# Mutating a nanobody against an ArsR family regulator

The target, an ArsR family transcriptional regulator from Acetobacteraceae (possibly one domain of it): MSSAVRRALLEDRRWFVLDAIAQMADRRLNADIILMILRNMGRPAGVDDIREDLEHLEREGCVTLERMNVSPGRSLWVATLTAEGLQVRDNTREVPGVALRRPL

The starting nanobody: QWQLVESGGGLVQAGGSLRLSCTASGFTVSTEIMGWYRQTAGNEREWVAFILRRGRTLYADSVKGRFTISRDNAKNTVYLQMNSLKPEDTAVYYCAAGDLRRLLSSSGGKYWGQGTPVTVSS

Backbone model:
Amino acid sequence: MSSAVRRALLEDRRWFVLDAIAQMADRRLNADIILMILRNMGRPAGVDDIREDLEHLEREGCVTLERMNVSPGRSLWVATLTAEGLQVRDNTREVPGVALRRPL
Amino acid sequence: QWQLVESGGGLVQAGGSLRLSCTASGFTVSTEIMGWYRQTAGNEREWVAFILRRGRTLYADSVKGRFTISRDNAKNTVYLQMNSLKPEDTAVYYCAAGDLRRLLSSSGGKYWGQGTPVTVSS
Repeated sequence: MSSAVRRALLEDRRWFVLDAIAQMADRRLNADIILMILRNMGRPAGVDDIREDLEHLEREGCVTLERMNVSPGRSLWVATLTAEGLQVRDNTREVPGVALRRPL
Repeated sequence: QWQLVESGGGLVQAGGSLRLSCTASGFTVSTEIMGWYRQTAGNEREWVAFILRRGRTLYADSVKGRFTISRDNAKNTVYLQMNSLKPEDTAVYYCAAGDLRRLLSSSGGKYWGQGTPVTVSS
């Protein structure tokens, strides 16, 4: 797989991460449900992939992240979509590493 | 007050098709996450398909490629098109609405219909 194709797939996946969070009325969703949604759409991903995407999106101001203990030895990541992140999802704002238009 | 009314269930031969409808009153389907569940006797309800607030759809692995969920906002109605039906699709089908986090659990859902039975004969 070429590096250009790999980059495009990564950028598309990050757009779908934003799209998944945008589906929620409160624009807030935990990482494991984001992962389930991506897999259901036929996009292969692991938990580390989603966490890496969310950290990138946080650095770009698209989400805020909370890391919470939900049970002994288990950490939960919860993402909240920012106004800027919604603009990126809607393709009215650009950030590096996220698809510039709605992926197929 | 809210209500969900399912219709379109019935008896169909294996390989056939059926379209279920779920009409909402008391709330707008486009502002909720809507979905279909099914239940066989003696078992918990299992989710089948969801349509999310902004139109993203999700399917259980057992129905992916055969069933299609859709929404008609003008009619305040959600549909489940069921193609290539198998005897194991026999169940009572329920329409539900609510929070995705709860809807993904085996018994989640804020609003429920009363169900429409589907029987697929071999």

The site centres on target helices carrying Gln23, Ile33 and Asn40, and a loop from Met24 to Arg27. The nanobody meets it mainly through CDR2 and CDR3. Numbering is sequential along each chain, with no antibody scheme.

Every structure and binding outcome here comes from computation, not experiment. Each trial mutates the best nanobody so far, called the parent sequence, which stays unchanged unless mutations are said to carry forward.

## Trial 1: glutamate in place of Arg54

Arg54 lies against target Ala22, Gln23 and Arg89 and salt-bridges Asp90. After this mutation, does binding go down?

Prediction: Yes, modelled binding drops sharply, with no reliable pose. An acid may be unwelcome beside target Asp90.

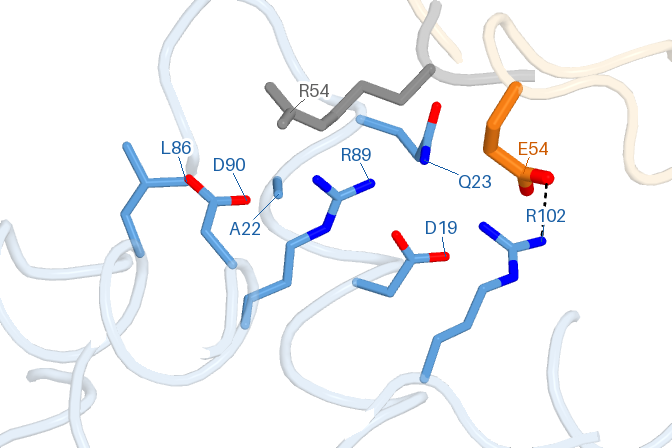
Glutamate (orange) in place of Arg54 (gray), with target Gln23, Arg89 and Asp90 (blue). Here and below, any dashes link polar atoms that lie close in one sampled model; the text follows the consensus of the predictions, so the two can differ.

## Trial 2: histidine in place of Tyr59

Tyr59's backbone hydrogen-bonds to target Asn40. Is it correct that this variant outperforms the parent sequence?

Prediction: No, it is expected to underperform, and its placement is uncertain. A backbone bond alone does not explain why the side chain matters.

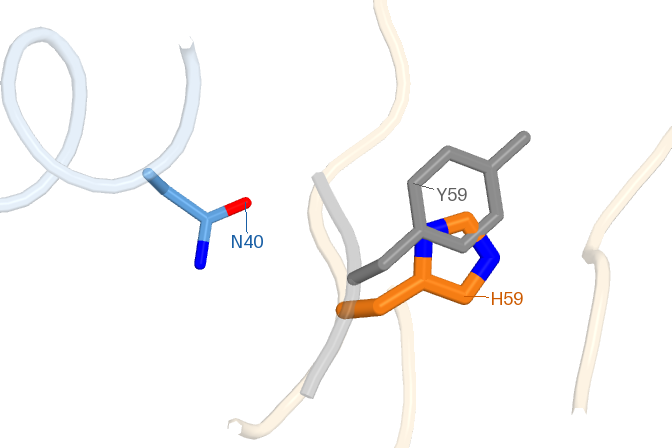
Histidine in place of Tyr59, with target Asn40.

## Trial 3: glutamate in place of Arg54, asparagine in place of Arg101

These arginines pair with target Asp90 and Asp26, respectively. Would replacing them hurt binding?

Prediction: Yes, it is predicted to hurt. No clear pose emerges, but the loss is milder than with Glu54 alone, hinting that Asn101 compensates.

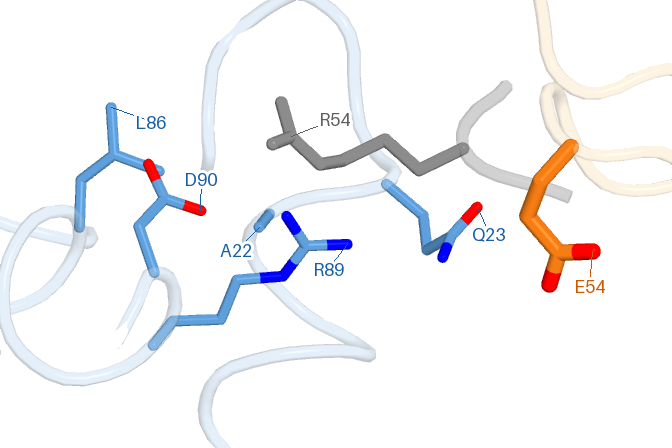
Glutamate in place of Arg54, with target Arg89 and Asp90.

## Trial 4: glycine in place of Leu52

Leu52 rests against target Gln23. Does binding fall after this mutation?

Prediction: Yes, computed binding falls steeply, without a settled pose. Glycine probably removes packing and loosens CDR2.

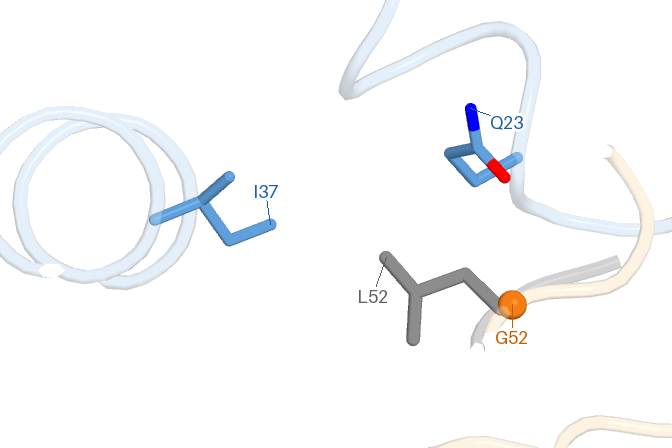
Glycine in place of Leu52, overlaid on the parent pose, with target Gln23 and Ile37.

## Trial 5: tyrosine in place of Leu52, alanine in place of Arg54, lysine in place of Arg56

Leu52 and Arg54 meet target Gln23, while Arg56 salt-bridges target Asp19. Does this variant outperform the parent sequence?

Prediction: No, it is expected to underperform badly. Packing around target Gln23 may suffer, though no dependable pose confirms this.

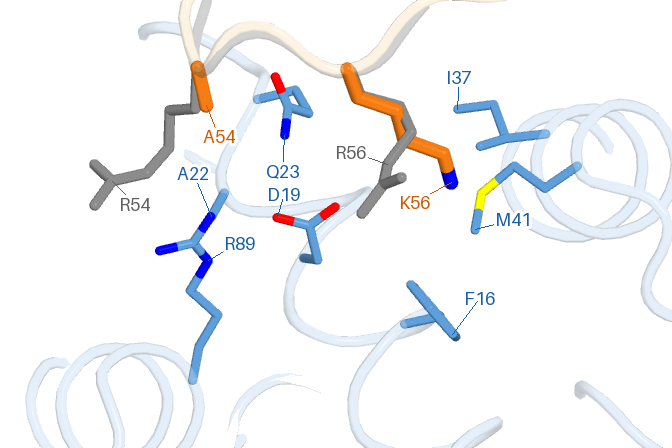
Alanine and lysine in place of Arg54 and Arg56, overlaid on the parent pose, with target Asp19 and Gln23.

## Trial 6: tryptophan in place of Leu58, tyrosine in place of Arg101

Leu58 touches target Ile37 and Asn40; Arg101 reaches target Asp26 and Ile33. Would these mutations hurt binding?

Prediction: Yes, the predicted harm is large, and the docking is uncertain. Either ring may be too bulky.

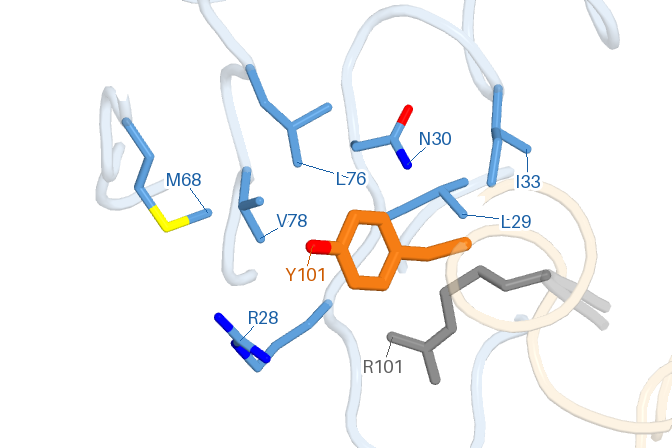
Tyrosine in place of Arg101, with target Leu29, Asn30 and Ile33.

## Trial 7: serine in place of Leu52, leucine in place of Arg54, asparagine in place of Ser106

Leu52 and Arg54 both contact target Gln23; Ser106 has no steady partner. Does binding go down?

Prediction: Yes, modelled binding goes far down, leaving no clear pose. Shrinking Leu52 may contribute, as with glycine.

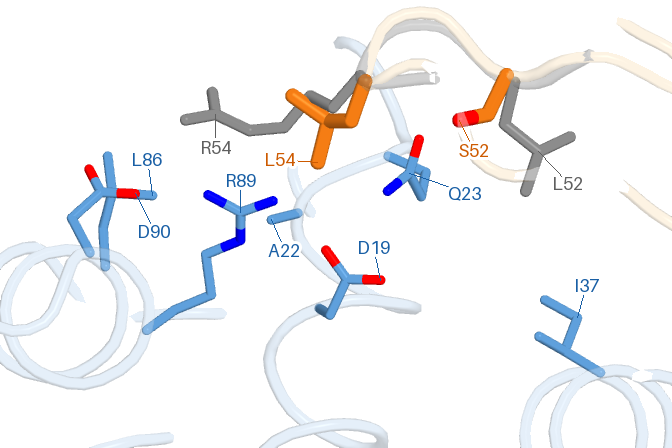
Serine and leucine in place of Leu52 and Arg54, overlaid on the parent pose, with target Gln23 and Arg89.

## Trial 8: isoleucine in place of Arg101

Arg101 salt-bridges target Asp26 and leans on target Ile33. Is it correct that this variant beats the parent sequence?

Prediction: No, it is computed to fall far behind, with no trustworthy pose. This position probably needs a polar side chain.

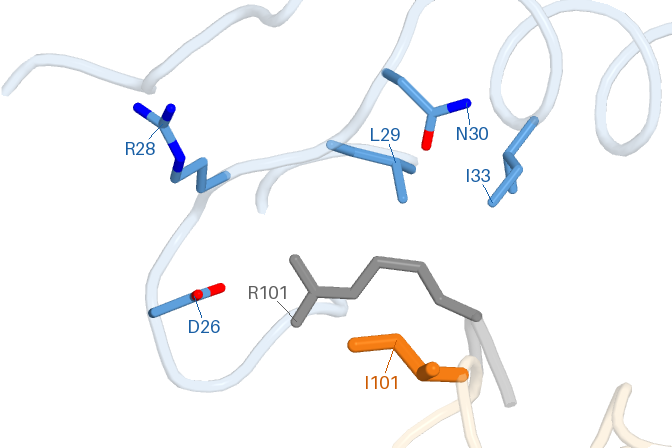
Isoleucine in place of Arg101, overlaid on the parent pose, with target Asp26 and Ile33.

## Trial 9: serine in place of Gly55, asparagine in place of Leu58

Gly55 grazes target Gln23, and Leu58 covers target Ile37 and Asn40. Would these mutations weaken binding?

Prediction: Yes, severe weakening is expected, and the pose is unresolved. Lost hydrophobic cover or a strained turn could be responsible.

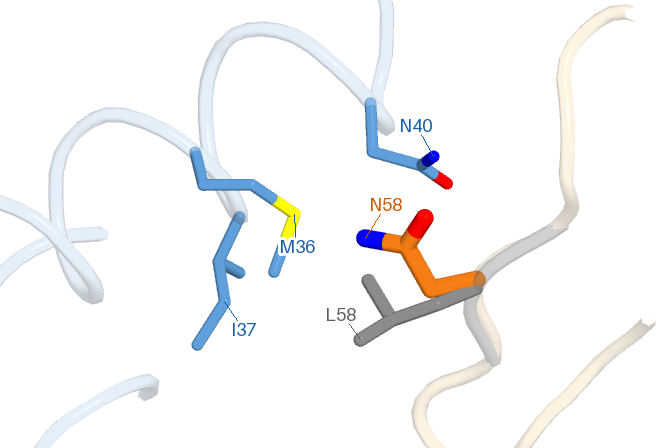
Asparagine in place of Leu58, overlaid on the parent pose, with target Ile37 and Asn40.

## Trial 10: phenylalanine in place of Val29, tyrosine in place of Arg54, asparagine in place of Arg101

Val29 makes no lasting contact. Arg54 sits by target Arg89 and Asp90, and Arg101 pairs with target Asp26. Does binding go down?

Prediction: No, modelled binding goes up instead, and all three mutations carry forward. Tyr54 packs against target Ala22, Gln23 and Arg89 without charge repulsion. Asn101 touches target Leu29 and hydrogen-bonds to target Asn30 and the backbone of Arg28 and Asn30. Either change may help, but neither is isolated. Phe29 finds no steady partner.

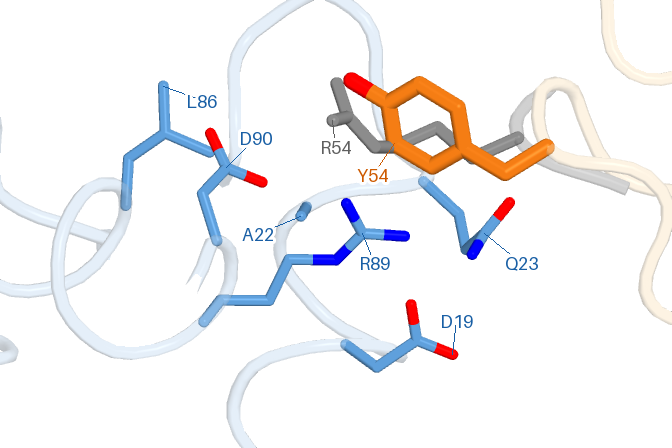
Tyrosine in place of Arg54, with target Ala22, Gln23 and Arg89.

## Trial 11: leucine in place of Arg53, tyrosine in place of Leu100

Arg53 hydrogen-bonds to target Gln23 and the Met24 backbone; Leu100 touches that methionine. Does this variant outperform the parent sequence?

Prediction: No, it is predicted to do far worse, with no settled pose. Lost hydrogen bonding or crowding is plausible.

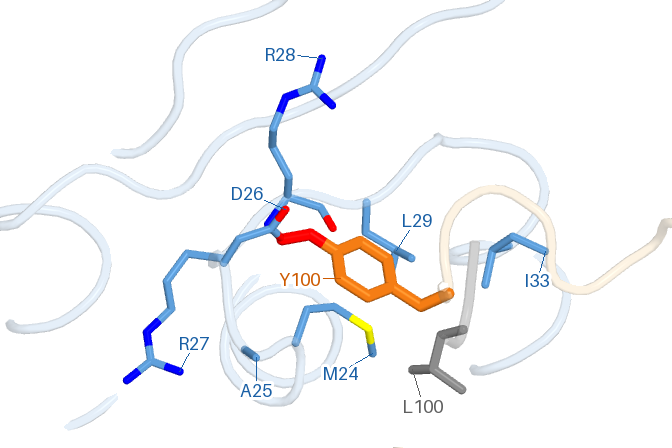
Tyrosine in place of Leu100, with target Met24, Leu29 and Ile33.

## Trial 12: asparagine in place of Arg56, serine in place of Leu58, histidine in place of Tyr59

The original residues span target Phe16, Ile37, Asn40 and Met41. Would replacing them hurt binding?

Prediction: Yes, a heavy loss is expected, and placement is unreliable. Small polar side chains probably suit this largely hydrophobic patch poorly.

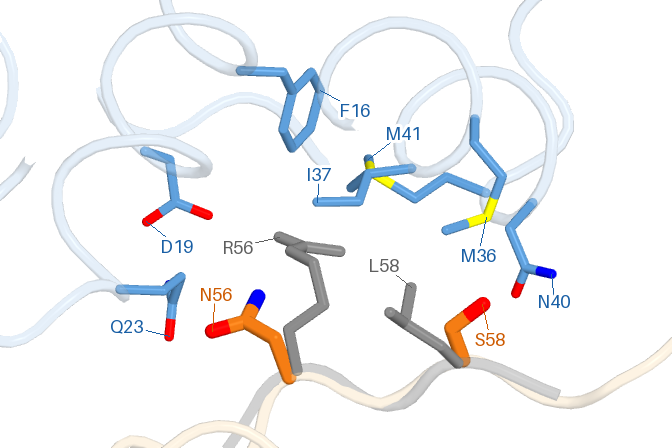
Asparagine and serine in place of Arg56 and Leu58, overlaid on the parent pose, with target Ile37 and Met41.

## Trial 13: valine in place of Ile33

The nanobody's Ile33 only brushes target Gln23 and Met24. After this mutation, does binding fall?

Prediction: No, computed binding rises, and Val33 carries forward. It settles against target Met24 while binder Leu100 reaches target Ile37, although binder Lys64 loses its bond to target Asn40. The shorter side chain may allow closer seating.

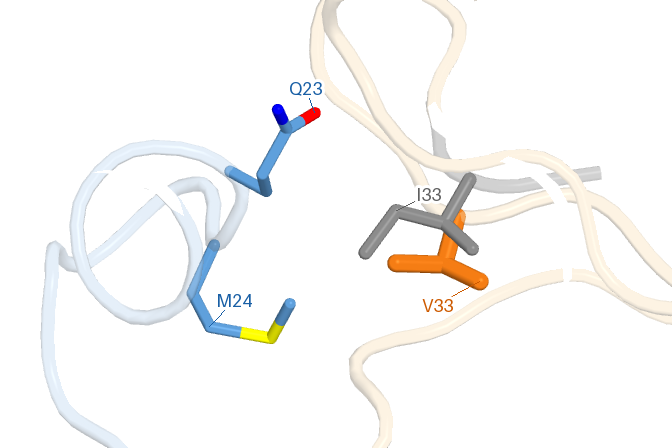
Valine in place of binder Ile33, with target Gln23 and Met24.

## Trial 14: valine in place of Phe29, threonine in place of Val33, aspartate in place of Leu52

Phe29 lacks a steady partner, Val33 meets target Met24, and Leu52 meets target Gln23. Is it correct that this variant outperforms the parent sequence?

Prediction: No, it is expected to trail badly, without a dependable pose. Making two packing residues polar is the likely cost.

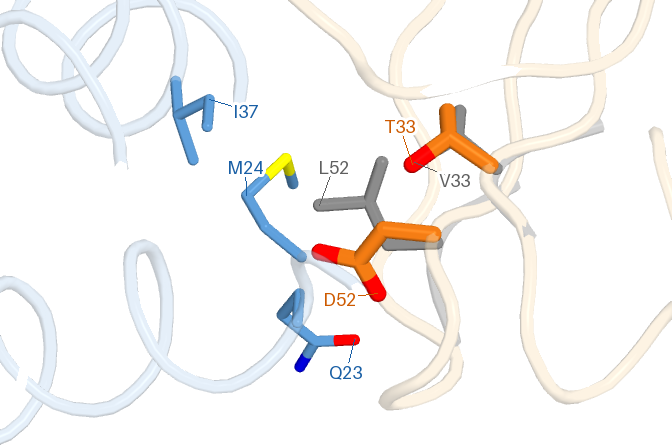
Threonine and aspartate in place of Val33 and Leu52, overlaid on the parent pose, with target Gln23 and Met24.

## Trial 15: tryptophan in place of Tyr54, isoleucine in place of Arg56

Tyr54 contacts target Ala22, Gln23, Arg27 and Arg89; Arg56 lies on target Phe16 and Met41. Would these mutations hurt binding?

Prediction: No, they are predicted to help, and both carry forward. Trp54 keeps the packing but loses a hydrogen bond to target Arg27. Ile56 nestles among target Asp19, Ala20, Gln23, Ile37 and Met41, and the backbones of binder Gly55 and Ile56 bond to target Gln23. Together, the mutations seem to seat CDR2 more snugly.

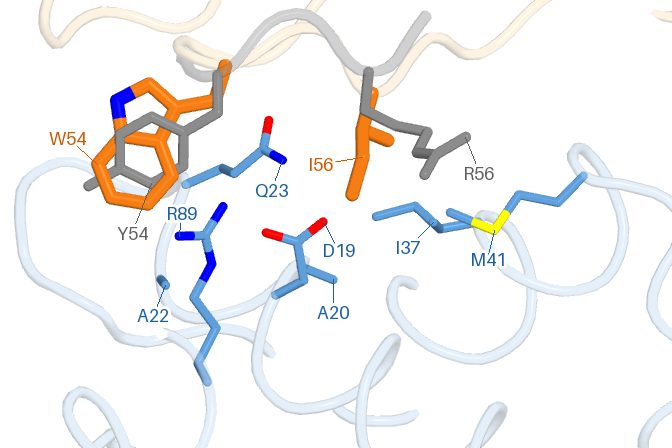
Tryptophan and isoleucine in place of Tyr54 and Arg56, with target Gln23, Ile37 and Arg89.

## Trial 16: glutamine in place of Gly55, threonine in place of Tyr59

Their backbones hydrogen-bond to target Gln23 and Asn40, respectively. Does binding go down?

Prediction: Yes, modelled binding declines. Both bonds survive, and Gln55 adds another to target Gln23. However, binder Arg53 and Lys64 lose bonds to the target backbone, which may outweigh that gain.

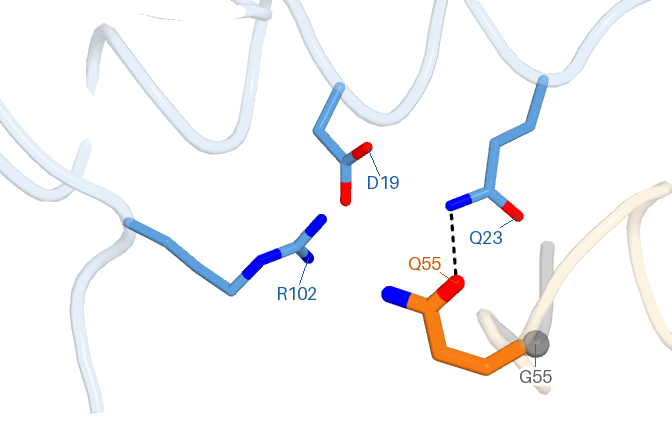
Glutamine in place of Gly55, with target Asp19 and Gln23.

## Trial 17: valine in place of Leu104

Leu104 rests on target Ile33 and Met36. Does this variant outperform the parent sequence?

Prediction: No, predicted performance is on par, so leucine stays. Valine loses target Met36, perhaps offset by binder Leu100 reaching target Leu29 and binder Asn101 reaching target Ile33.

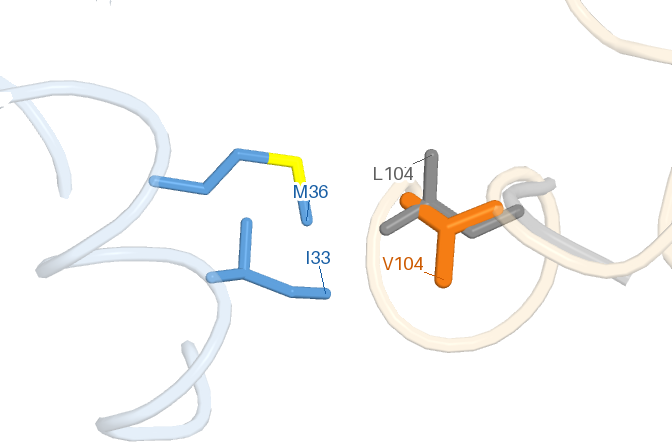
Valine in place of Leu104, with target Ile33 and Met36.

## Trial 18: isoleucine in place of both Thr31 and Leu100

Thr31 skims target Gln23 and Ala25; Leu100 presses on target Met24 and Ile33. Would these mutations hurt binding?

Prediction: Yes, the computed loss is large, with no clear pose. Branching near the backbone may fit position 100 poorly, but Ile31 could also be responsible.

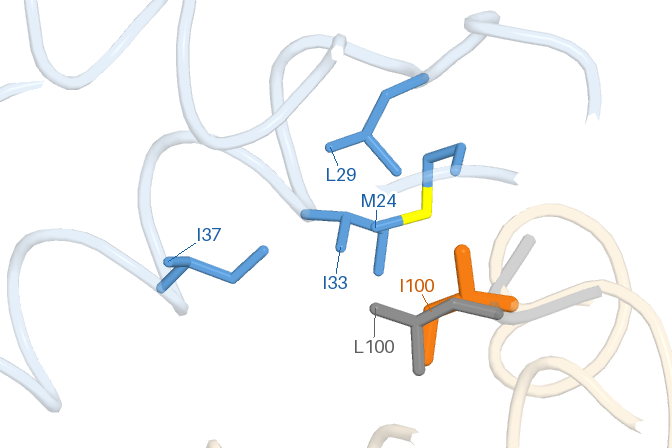
Isoleucine in place of Leu100, with target Met24 and Ile33.

## Trial 19: arginine in place of both Trp54 and Ile56, glutamate in place of Ser105

Trp54 and Ile56 flank target Gln23, reaching target Arg89 and Ile37, respectively; Ser105 has no steady contact. Does binding go down?

Prediction: Yes, modelled binding drops sharply. Arg56 salt-bridges target Asp19, but Arg54 sits near the like-charged target Arg89, binder Val33 loses target Met24, and Glu105 finds no partner. Repulsion and lost packing probably outweigh the salt bridge.

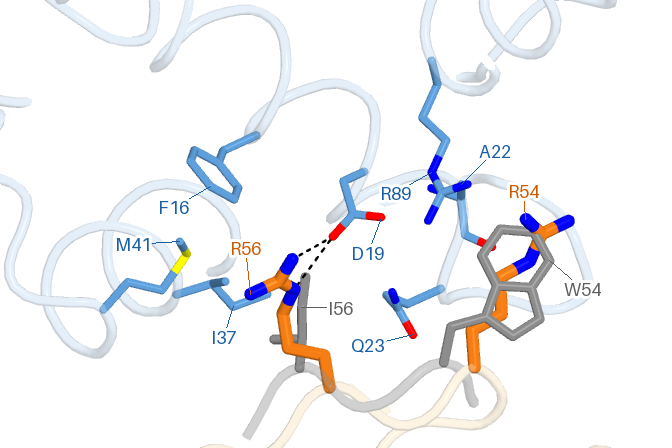
Arginine in place of Trp54 and Ile56, with target Asp19, Gln23 and Arg89.

## What this target wants from a binder

The best design comes from trial 15 and carries Phe29, Val33, Trp54, Ile56 and Asn101. It is predicted to bind far better than the start, with a confidently modelled interface.

Its sequence: QWQLVESGGGLVQAGGSLRLSCTASGFTFSTEVMGWYRQTAGNEREWVAFILRWGITLYADSVKGRFTISRDNAKNTVYLQMNSLKPEDTAVYYCAAGDLNRLLSSSGGKYWGQGTPVTVSS

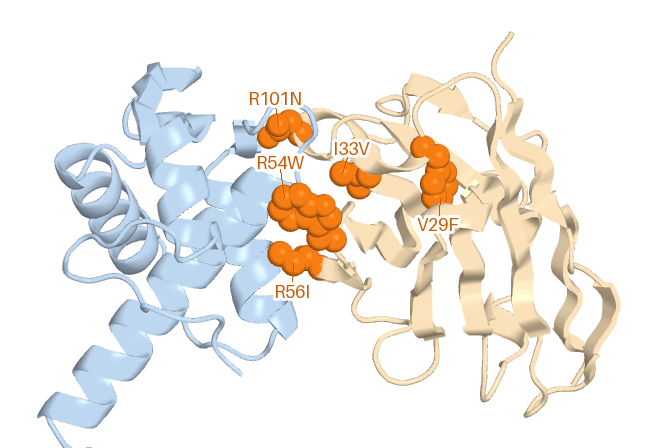
The final complex, with the target pale blue, the binder pale orange and side chains that differ from the start as orange spheres.

The predictions favor a CDR2 that wraps target Gln23 in packing and backbone hydrogen bonds: leucine at 52, an uncharged aromatic at 54, glycine at 55 and isoleucine at 56. Binder Arg53 bonds to the target backbone, while binder Leu58, Tyr59 and Lys64 hold target Asn40.

They also favor binder Val33 and Leu100 against target Met24, a polar residue such as asparagine at 101 beside the target strand, and leucine or valine at 104. Several of these preferences rest on combined mutations and remain tentative.

The models argue against an acid at 54, small or polar residues at 52 and 58, hydrophobic residues at 101, replacing Tyr59, and trading close packing for a salt bridge.